# Fitting a nanobody to a Flavobacteriaceae response regulatory domain

A phenylalanine presents its aromatic ring from a helix of our target, a response regulatory domain-containing protein from Flavobacteriaceae. Every structure and binding outcome here is computed, not measured.

Target: MAENTRILVVDDDSGIGEMLKTLLEFYGFEVTVSEKPDETEEIIKEKNIDLVMLDMLISGVNGTDVCARLRKNEATSEIPILMMSALHDAGLKCRNAGANDFIAKPFEMEDLIAKINKILDKKESQS

Starting nanobody: QVQLVETGGGLVQPGGSLRLSCTASGFTFRNSVMNWVRQAPGKGLEWLSRIEVFRGPTKYADSVKGRFTISRDNAKNTLYLQMNSLQPDDTAVYFCARASLSLETMEPYFDSWGQGTQVTVSS

Co-folded model of the target and the binder:
């Protein structure tokens, strides 16, 4: 009946991806993990993704470029995006690329969930 | 500092209904995974239902599926359990509980409990 909110995690570190999958599934999200940023748009469409968590540095690809690309594509231009980075001052770059919010690594579990829910709450109230 | 307070228990005849409430304080309720658990006289704890943080499907134990409904009102920091078609073996103390995840073991556990509310189903 009710469907889980679907999150795509794009991060080339498989350990982080698996940890995030387990953590987010505990909180009730359905999670897809991808290590390949060039598949992001395809996965969003195929899996009906509701929010993208996007690492800023993905195996030679700058995640802000992926974020900007998603904003230019009509099919994905409004998708909520939370960017992640070990660089504590990356928030402005993430916002300039079109991300809804940013979280610095390492992060607390509660801070991550709060940011996700805040983004999703805003999308719902604006729709 | 975390408080969970259950209300709404009481005596009801078989086939009757009750709605339990759990008022939460001391944490960000809307970001929490909440549960109902009961303990019948002389028995262990029985998990009943779970509600997650964002529009996910609710979960139920087979023993209560179809009769009980969990819901939440995040604006009121309140968790609910609507119990219909109550039978004598539903007699128990009912607790609300907040679930957390251990990052060391990646296993869930209940980190906070209320004191419970008594439900008695008797003719």
């Amino acid at each position: 009946m009710a469907e889980n909110t679907r999150i795509l995690v794009v991060d080339d570190d498989s350990g982080i991806g698996e940890m995030l999958k387990t953590l987010l599934e505990f909180y009730g999200f359905e999670v897809t993990v991808s290590e390949k940023p060039d598949e992001t748009e395809e996965i969003i469409k195929e899996k009906n993704i509701d929010l993208v968590m996007l690492d800023m540095l993905i195996s030679g690809v700058n995640g802000t470029d992926v974020c900007a690309r998603l904003r230019k594509n009509e099919a994905t231009s409004e998708i909520p995006i939370l960017m992640m980075s070990a660089l504590h001052d990356a928030g402005l770059k993430c916002r300039n690329a079109g991300a809804n919010d940013f979280i610095a690594k390492p992060f607390e579990m509660e801070d991550l969930i709060a940011k996700i829910n805040k983004i999703l709450d805003k999308k719902e109230s604006q729709s | 500092q975390v408080q969970l307070v259950e209300t709404g228990g009481g005596l009801v005849q078989p086939g009757g209904s009750l709605r339990l409430s759990c008022t939460a304080s001391g944490f960000t309720f809307r970001n929490s995974v909440m549960n109902w658990v009961r303990q019948a006289p002389g028995k262990g704890l029985e998990w009943l239902s779970r509600i997650e943080v964002f529009r996910g499907p609710t979960k139920y134990a087979d023993s209560v599926k179809g009769r009980f409904t969990i819901s939440r009102d995040n604006a009121k920091n309140t968790l609910y359990l609507q119990m219909n078609s109550l039978q004598p073996d539903d007699t128990a103390v009912y607790f609300c509980a907040r679930a957390s995840l251990s990052l060391e073991t990646m296993e869930p556990y209940f980190d906070s409990w209320g004191q419970g509310t008594q439900v008695t189903v008797s003719s």

Numbering is sequential along each chain, without an antibody scheme. That ring, target Phe26, starts among the nanobody's Val33, Ala99, Leu101 and Pro108. Each variant makes replacements in the parent, the best nanobody so far, and only improvements carry forward.

## Asn31 to Leu, Glu52 to Val, Gly56 to Asp

Does this variant hold the modelled target more tightly?

Result: Seemingly not; its predicted grip stays similar.

Leu31 keeps contact with target Ile113 and adds Ala114, but cannot hydrogen-bond to Asn117. Val52 meets target Tyr27 and Gly28 as glutamate does, and Asp56 stays peripheral. Nanobody Arg30 and Arg50 lose their bonds to target Asp121 and Phe26, so gains may offset losses.

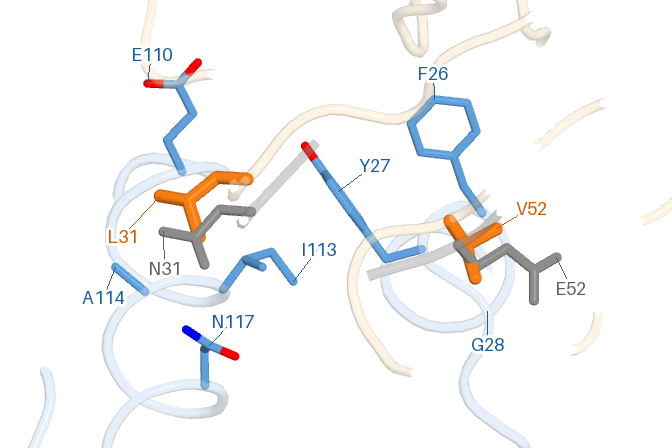
Asn31 to Leu and Glu52 to Val (old side chains gray, new orange) near target Tyr27, Ile113 and Asn117 (blue). Each close-up shows one of several predicted models, with close polar atoms joined by dashes; a bond that most other predictions lack is treated as absent in the text.

## Asn31 to Asp, Val53 to Thr, Phe54 to His

Do these replacements bring stronger predicted binding?

Result: Yes, stronger binding is predicted, and all three carry forward.

His54 preserves the ring's packing against target Phe29 and Leu120 while hydrogen-bonding to Thr5. Thr53 adds a hydrogen bond to target Asn117, and Asp31 keeps its own. Similar shapes with added polarity appear to suit this patch, though no replacement earns individual credit.

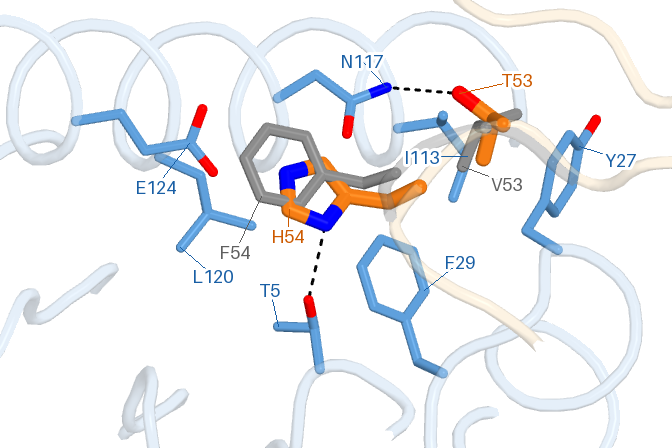
Phe54 to His and Val53 to Thr near target Thr5, Phe29 and Asn117.

## Arg50 to Met

Would methionine here make a poorer predicted binder?

Result: Yes, a far poorer one in the model.

Arg50 lies against target Phe26 and hydrogen-bonds to its backbone. Methionine cannot donate that bond, but the variant has no reliable modelled placement, leaving the cause uncertain.

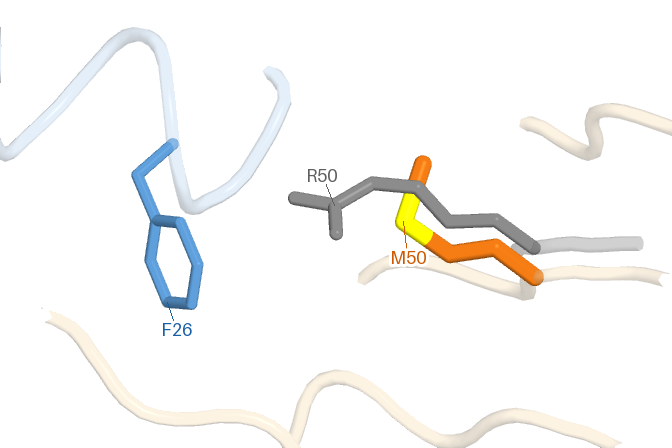
Arg50 to Met beside target Phe26.

## Gly56 to Ala

How does predicted affinity respond to this added methyl?

Result: Predicted affinity rises, and Ala56 joins the parent.

Glycine only grazes target Asn4 and Gly28, whereas alanine rests against Gly28, plausibly filling a small gap. Nanobody Thr53 also redirects a hydrogen bond from target Asn117 to the Tyr27 backbone.

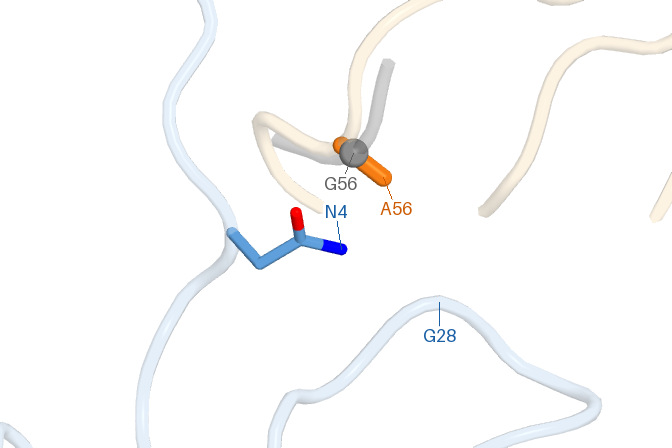
Gly56 to Ala near target Asn4 and Gly28.

## Asp31 to Tyr

Does the tyrosine variant grip more tightly in the model?

Result: Seemingly not; its predicted grip loosens.

Tyr31 touches target Ala114 and Asn117, but loses aspartate's Ile113 contact and Asn117 hydrogen bond. The ring may be too bulky to sit as aspartate does against this helix.

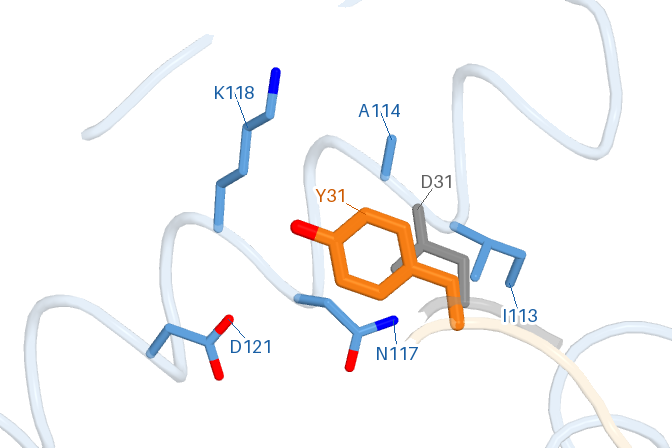
Asp31 to Tyr near target Ile113, Ala114 and Asn117.

## Arg50 to Val

Does valine strengthen predicted binding?

Result: No, predicted binding weakens.

Short, nonpolar valine loses the hydrogen bond to target Phe26's backbone and finds no lasting contact. Since the first variant tolerates losing that bond, arginine's reach or charge probably matters too.

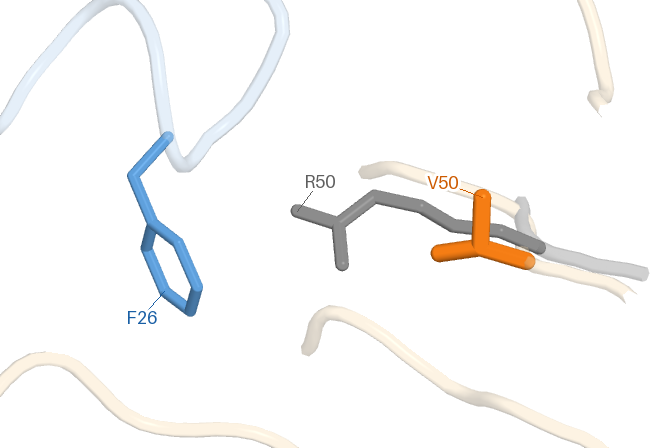
Arg50 to Val beside target Phe26.

## Ala99 to Gly

Suppose glycine sits here. Is the predicted binder poorer?

Result: No, it is modelled as about equally good.

Removing the methyl leaves only a glancing touch on target Phe26, suggesting that alanine's packing there is dispensable. The parent keeps Ala99.

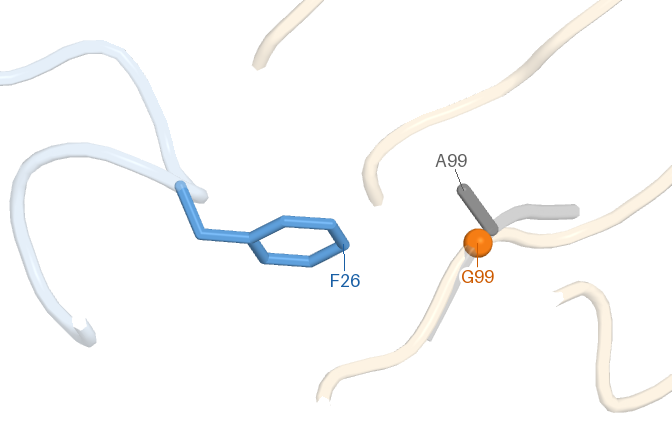
Ala99 to Gly beside target Phe26.

## Ala56 to Ser

What happens to predicted affinity with serine?

Result: Predicted affinity holds steady.

Serine rests against target Gly28 just as alanine does, and its hydroxyl finds no target partner. Either small side chain seems adequate.

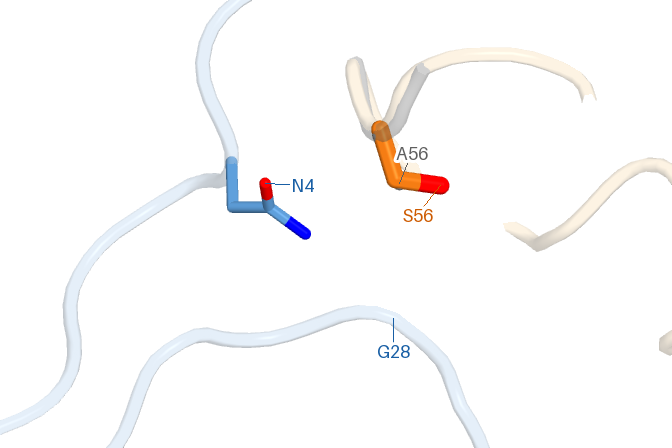
Ala56 to Ser near target Asn4 and Gly28.

## Glu52 to Gly, Thr58 to Ala

Does this pair tighten the modelled hold?

Result: Seemingly not; the predicted hold stays similar.

Gly52 gives up most of glutamate's contact with target Tyr27 and Gly28, while position 58 remains off the interface. Nanobody Thr53 regains target Phe29 and Asn117, perhaps compensating.

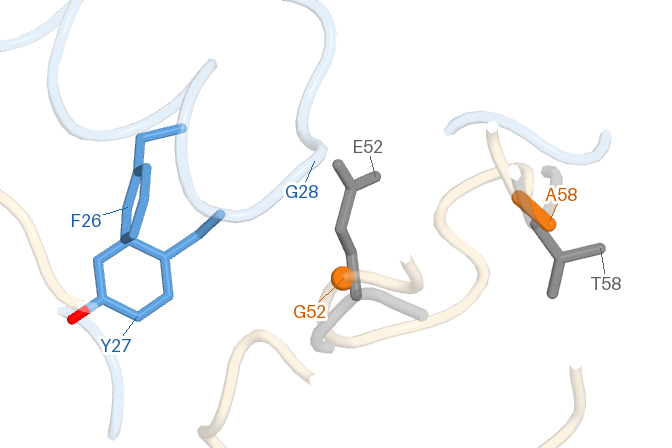
Glu52 to Gly and Thr58 to Ala, with target Tyr27 and Gly28.

## Thr53 to Val

Does restoring valine bring stronger predicted binding?

Result: No; predicted binding matches the parent's.

Valine loses the hydroxyl's bond to target Tyr27 but gains packing against Phe29. The backbone-to-backbone hydrogen bond with Tyr27 survives, which may explain why either branched side chain serves.

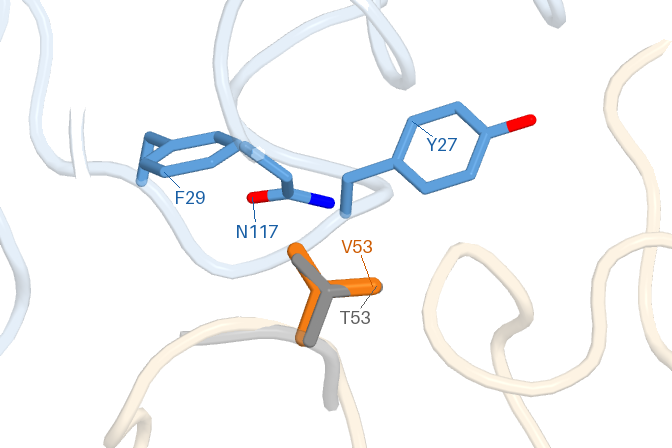
Thr53 to Val near target Tyr27, Phe29 and Asn117.

## Glu52 to Gly, Ala99 to Gly

Would both glycines together make a poorer predicted binder?

Result: No, a better one in the model, and both carry forward.

The glycines only brush target Tyr27 and Phe26, where the old side chains pack. Nanobody Pro57 takes over from Ala56 against target Gly28. Neither replacement appears helpful in its earlier variant, and the contacts do not explain their joint benefit.

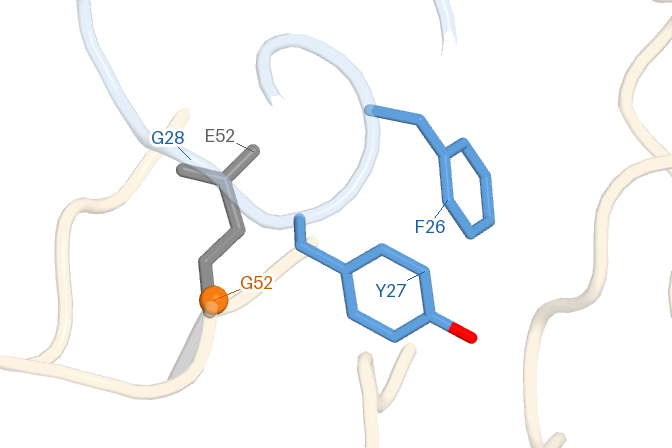
Glu52 to Gly near target Phe26, Tyr27 and Gly28.

## Arg55 to Lys, Ser100 to Ala, Leu103 to Phe

How does predicted affinity change with this trio?

Result: Predicted affinity falls.

Lys55 keeps the positive charge but loses arginine's salt bridges to target Asp50 and Glu124, perhaps because its smaller tip cannot span them. Ala100 stays marginal, while Phe103 retains target Met109 and adds Met19. The lost bridges are a plausible, unisolated cause.

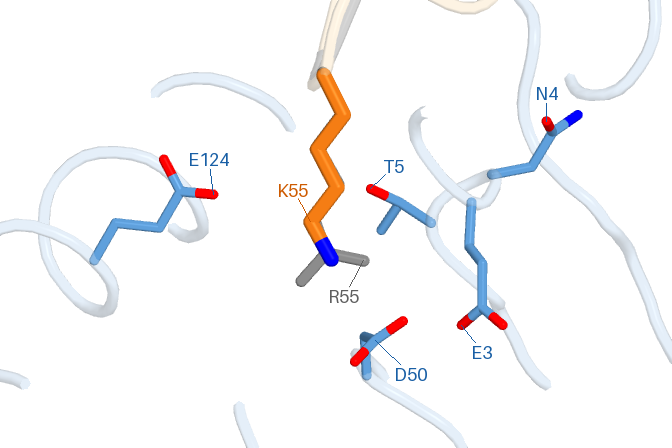
Arg55 to Lys near target Asp50 and Glu124.

## Arg50 to Gly, Ser100 to Arg, Pro108 to Ala

Is this variant predicted to hold on more tightly?

Result: Seemingly not; its predicted grip loosens drastically.

In the parent, Arg50 and Pro108 both press against target Phe26, which Ser100 skims. Shrinking the former pair while enlarging position 100 could disrupt that enclosure, but no dependable arrangement emerges to inspect.

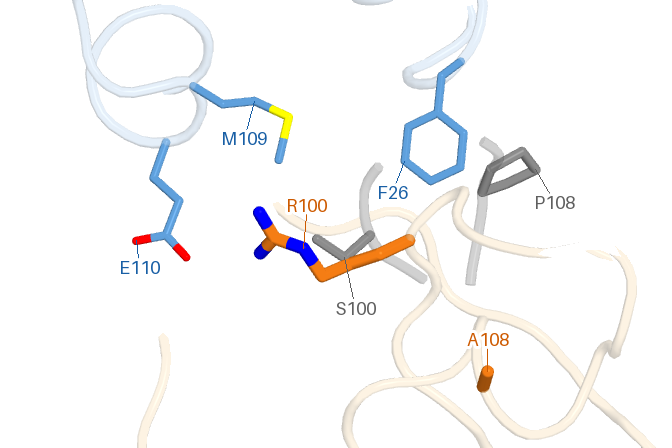
Ser100 to Arg and Pro108 to Ala, overlaid on the parent's pose, near target Phe26, Met109 and Glu110.

## Thr53 to Ser, Pro57 to Ser, Ser100 to Arg

Do these replacements strengthen predicted binding?

Result: No, predicted binding weakens sharply.

Arg100 gains a salt bridge to target Glu110, and Ser57 hydrogen-bonds to target Gly28's backbone. However, Ser53 loses packing against target Tyr27 and Phe29 and the Asn117 bond, while nanobody Leu101 leaves target Met109. New polar contacts apparently cannot repay those losses, though blame cannot be assigned individually.

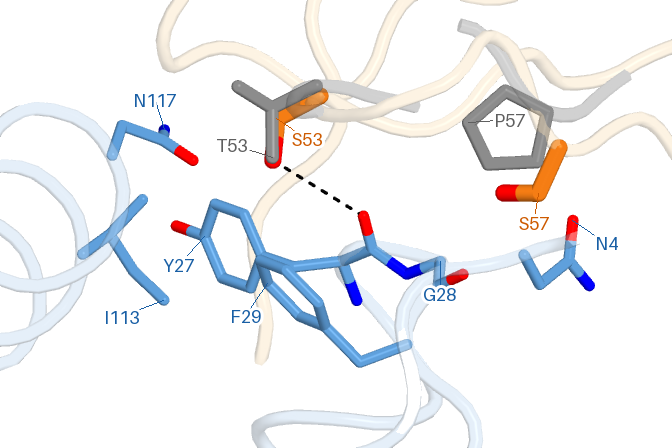
Thr53 to Ser and Pro57 to Ser near target Tyr27, Gly28 and Phe29.

## Asp31 to Trp, Arg55 to Glu

Suppose both are present. Is the predicted binder poorer?

Result: Yes, it is modelled as much poorer.

Glu55 loses the salt bridges to target Asp50 and Glu124, which probably repel it. Trp31 reaches target Lys118 and Asp121 but, like tyrosine, gives up Ile113 and the Asn117 hydrogen bond. Nanobody His54 loses its hydrogen bonds too. Either replacement could contribute.

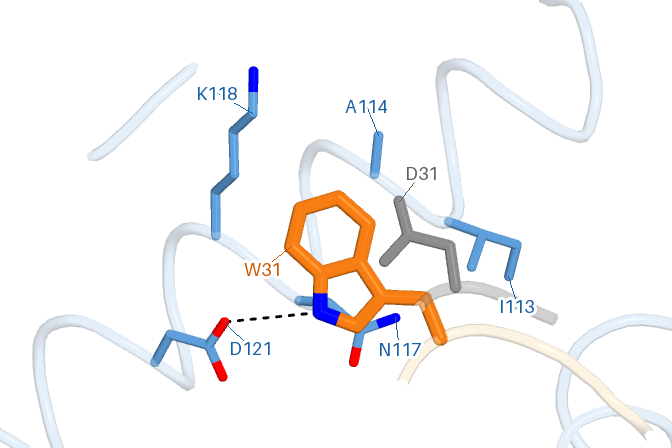
Asp31 to Trp near target Ile113, Asn117 and Asp121.

## His54 to Tyr

What does tyrosine here do to predicted affinity?

Result: Predicted affinity falls.

Tyr54 keeps histidine's packing and its bond to target Glu124, but trades the Thr5 hydrogen bond for one to Leu120's backbone. Nanobody Arg55 loses target Asp50, and Asp31 loses target Ile113, suggesting that the larger ring unsettles its neighbours.

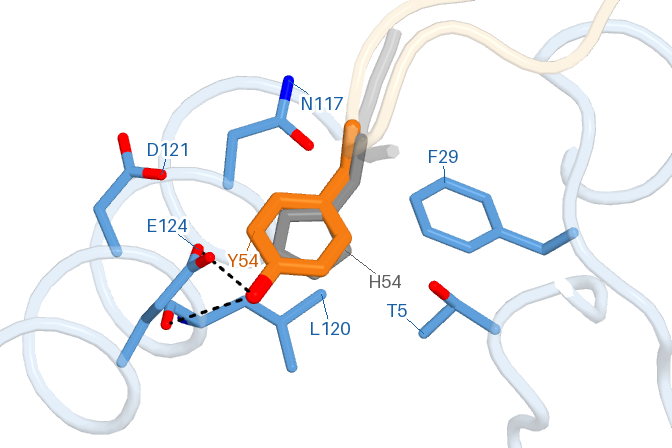
His54 to Tyr near target Thr5, Leu120 and Glu124.

## What this target wants

The best design combines Asn31 to Asp, Glu52 to Gly, Val53 to Thr, Phe54 to His, Gly56 to Ala and Ala99 to Gly. It is predicted to bind far better than the start, with a confidently modelled interface.

Final nanobody: QVQLVETGGGLVQPGGSLRLSCTASGFTFRDSVMNWVRQAPGKGLEWLSRIGTHRAPTKYADSVKGRFTISRDNAKNTLYLQMNSLQPDDTAVYFCARGSLSLETMEPYFDSWGQGTQVTVSS

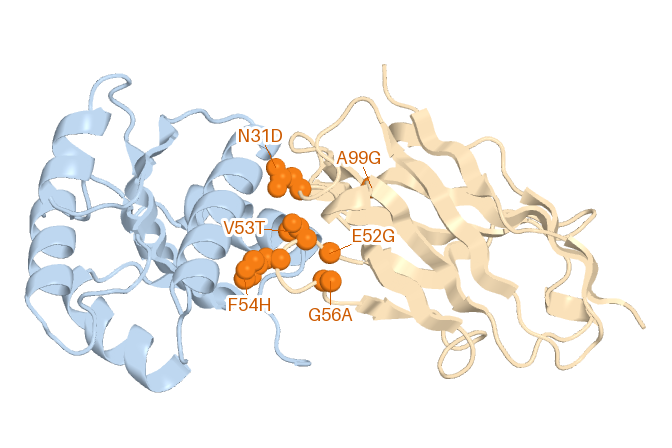
The final complex, with the target pale blue, the nanobody pale orange and changed side chains as orange spheres.

The predictions favor surrounding target Phe26 with nanobody Arg50 and nonpolar Val33, Leu101 and Pro108, while Leu103 and Met106 cover nearby target methionines. Of these, only Arg50 is tested alone.

Elsewhere on the nanobody, they favor compact aspartate at 31, branched threonine or valine at 53, histidine at 54 for both packing and hydrogen bonding, and arginine at 55 facing target Asp50 and Glu124. Alanine or serine suits 56, and glycines at 52 and 99 help together.

They disfavor replacing Arg50, large aromatics at 31 and tyrosine at 54. Combinations that replace Arg55 or introduce Arg100 also fare poorly, even when they add contacts elsewhere.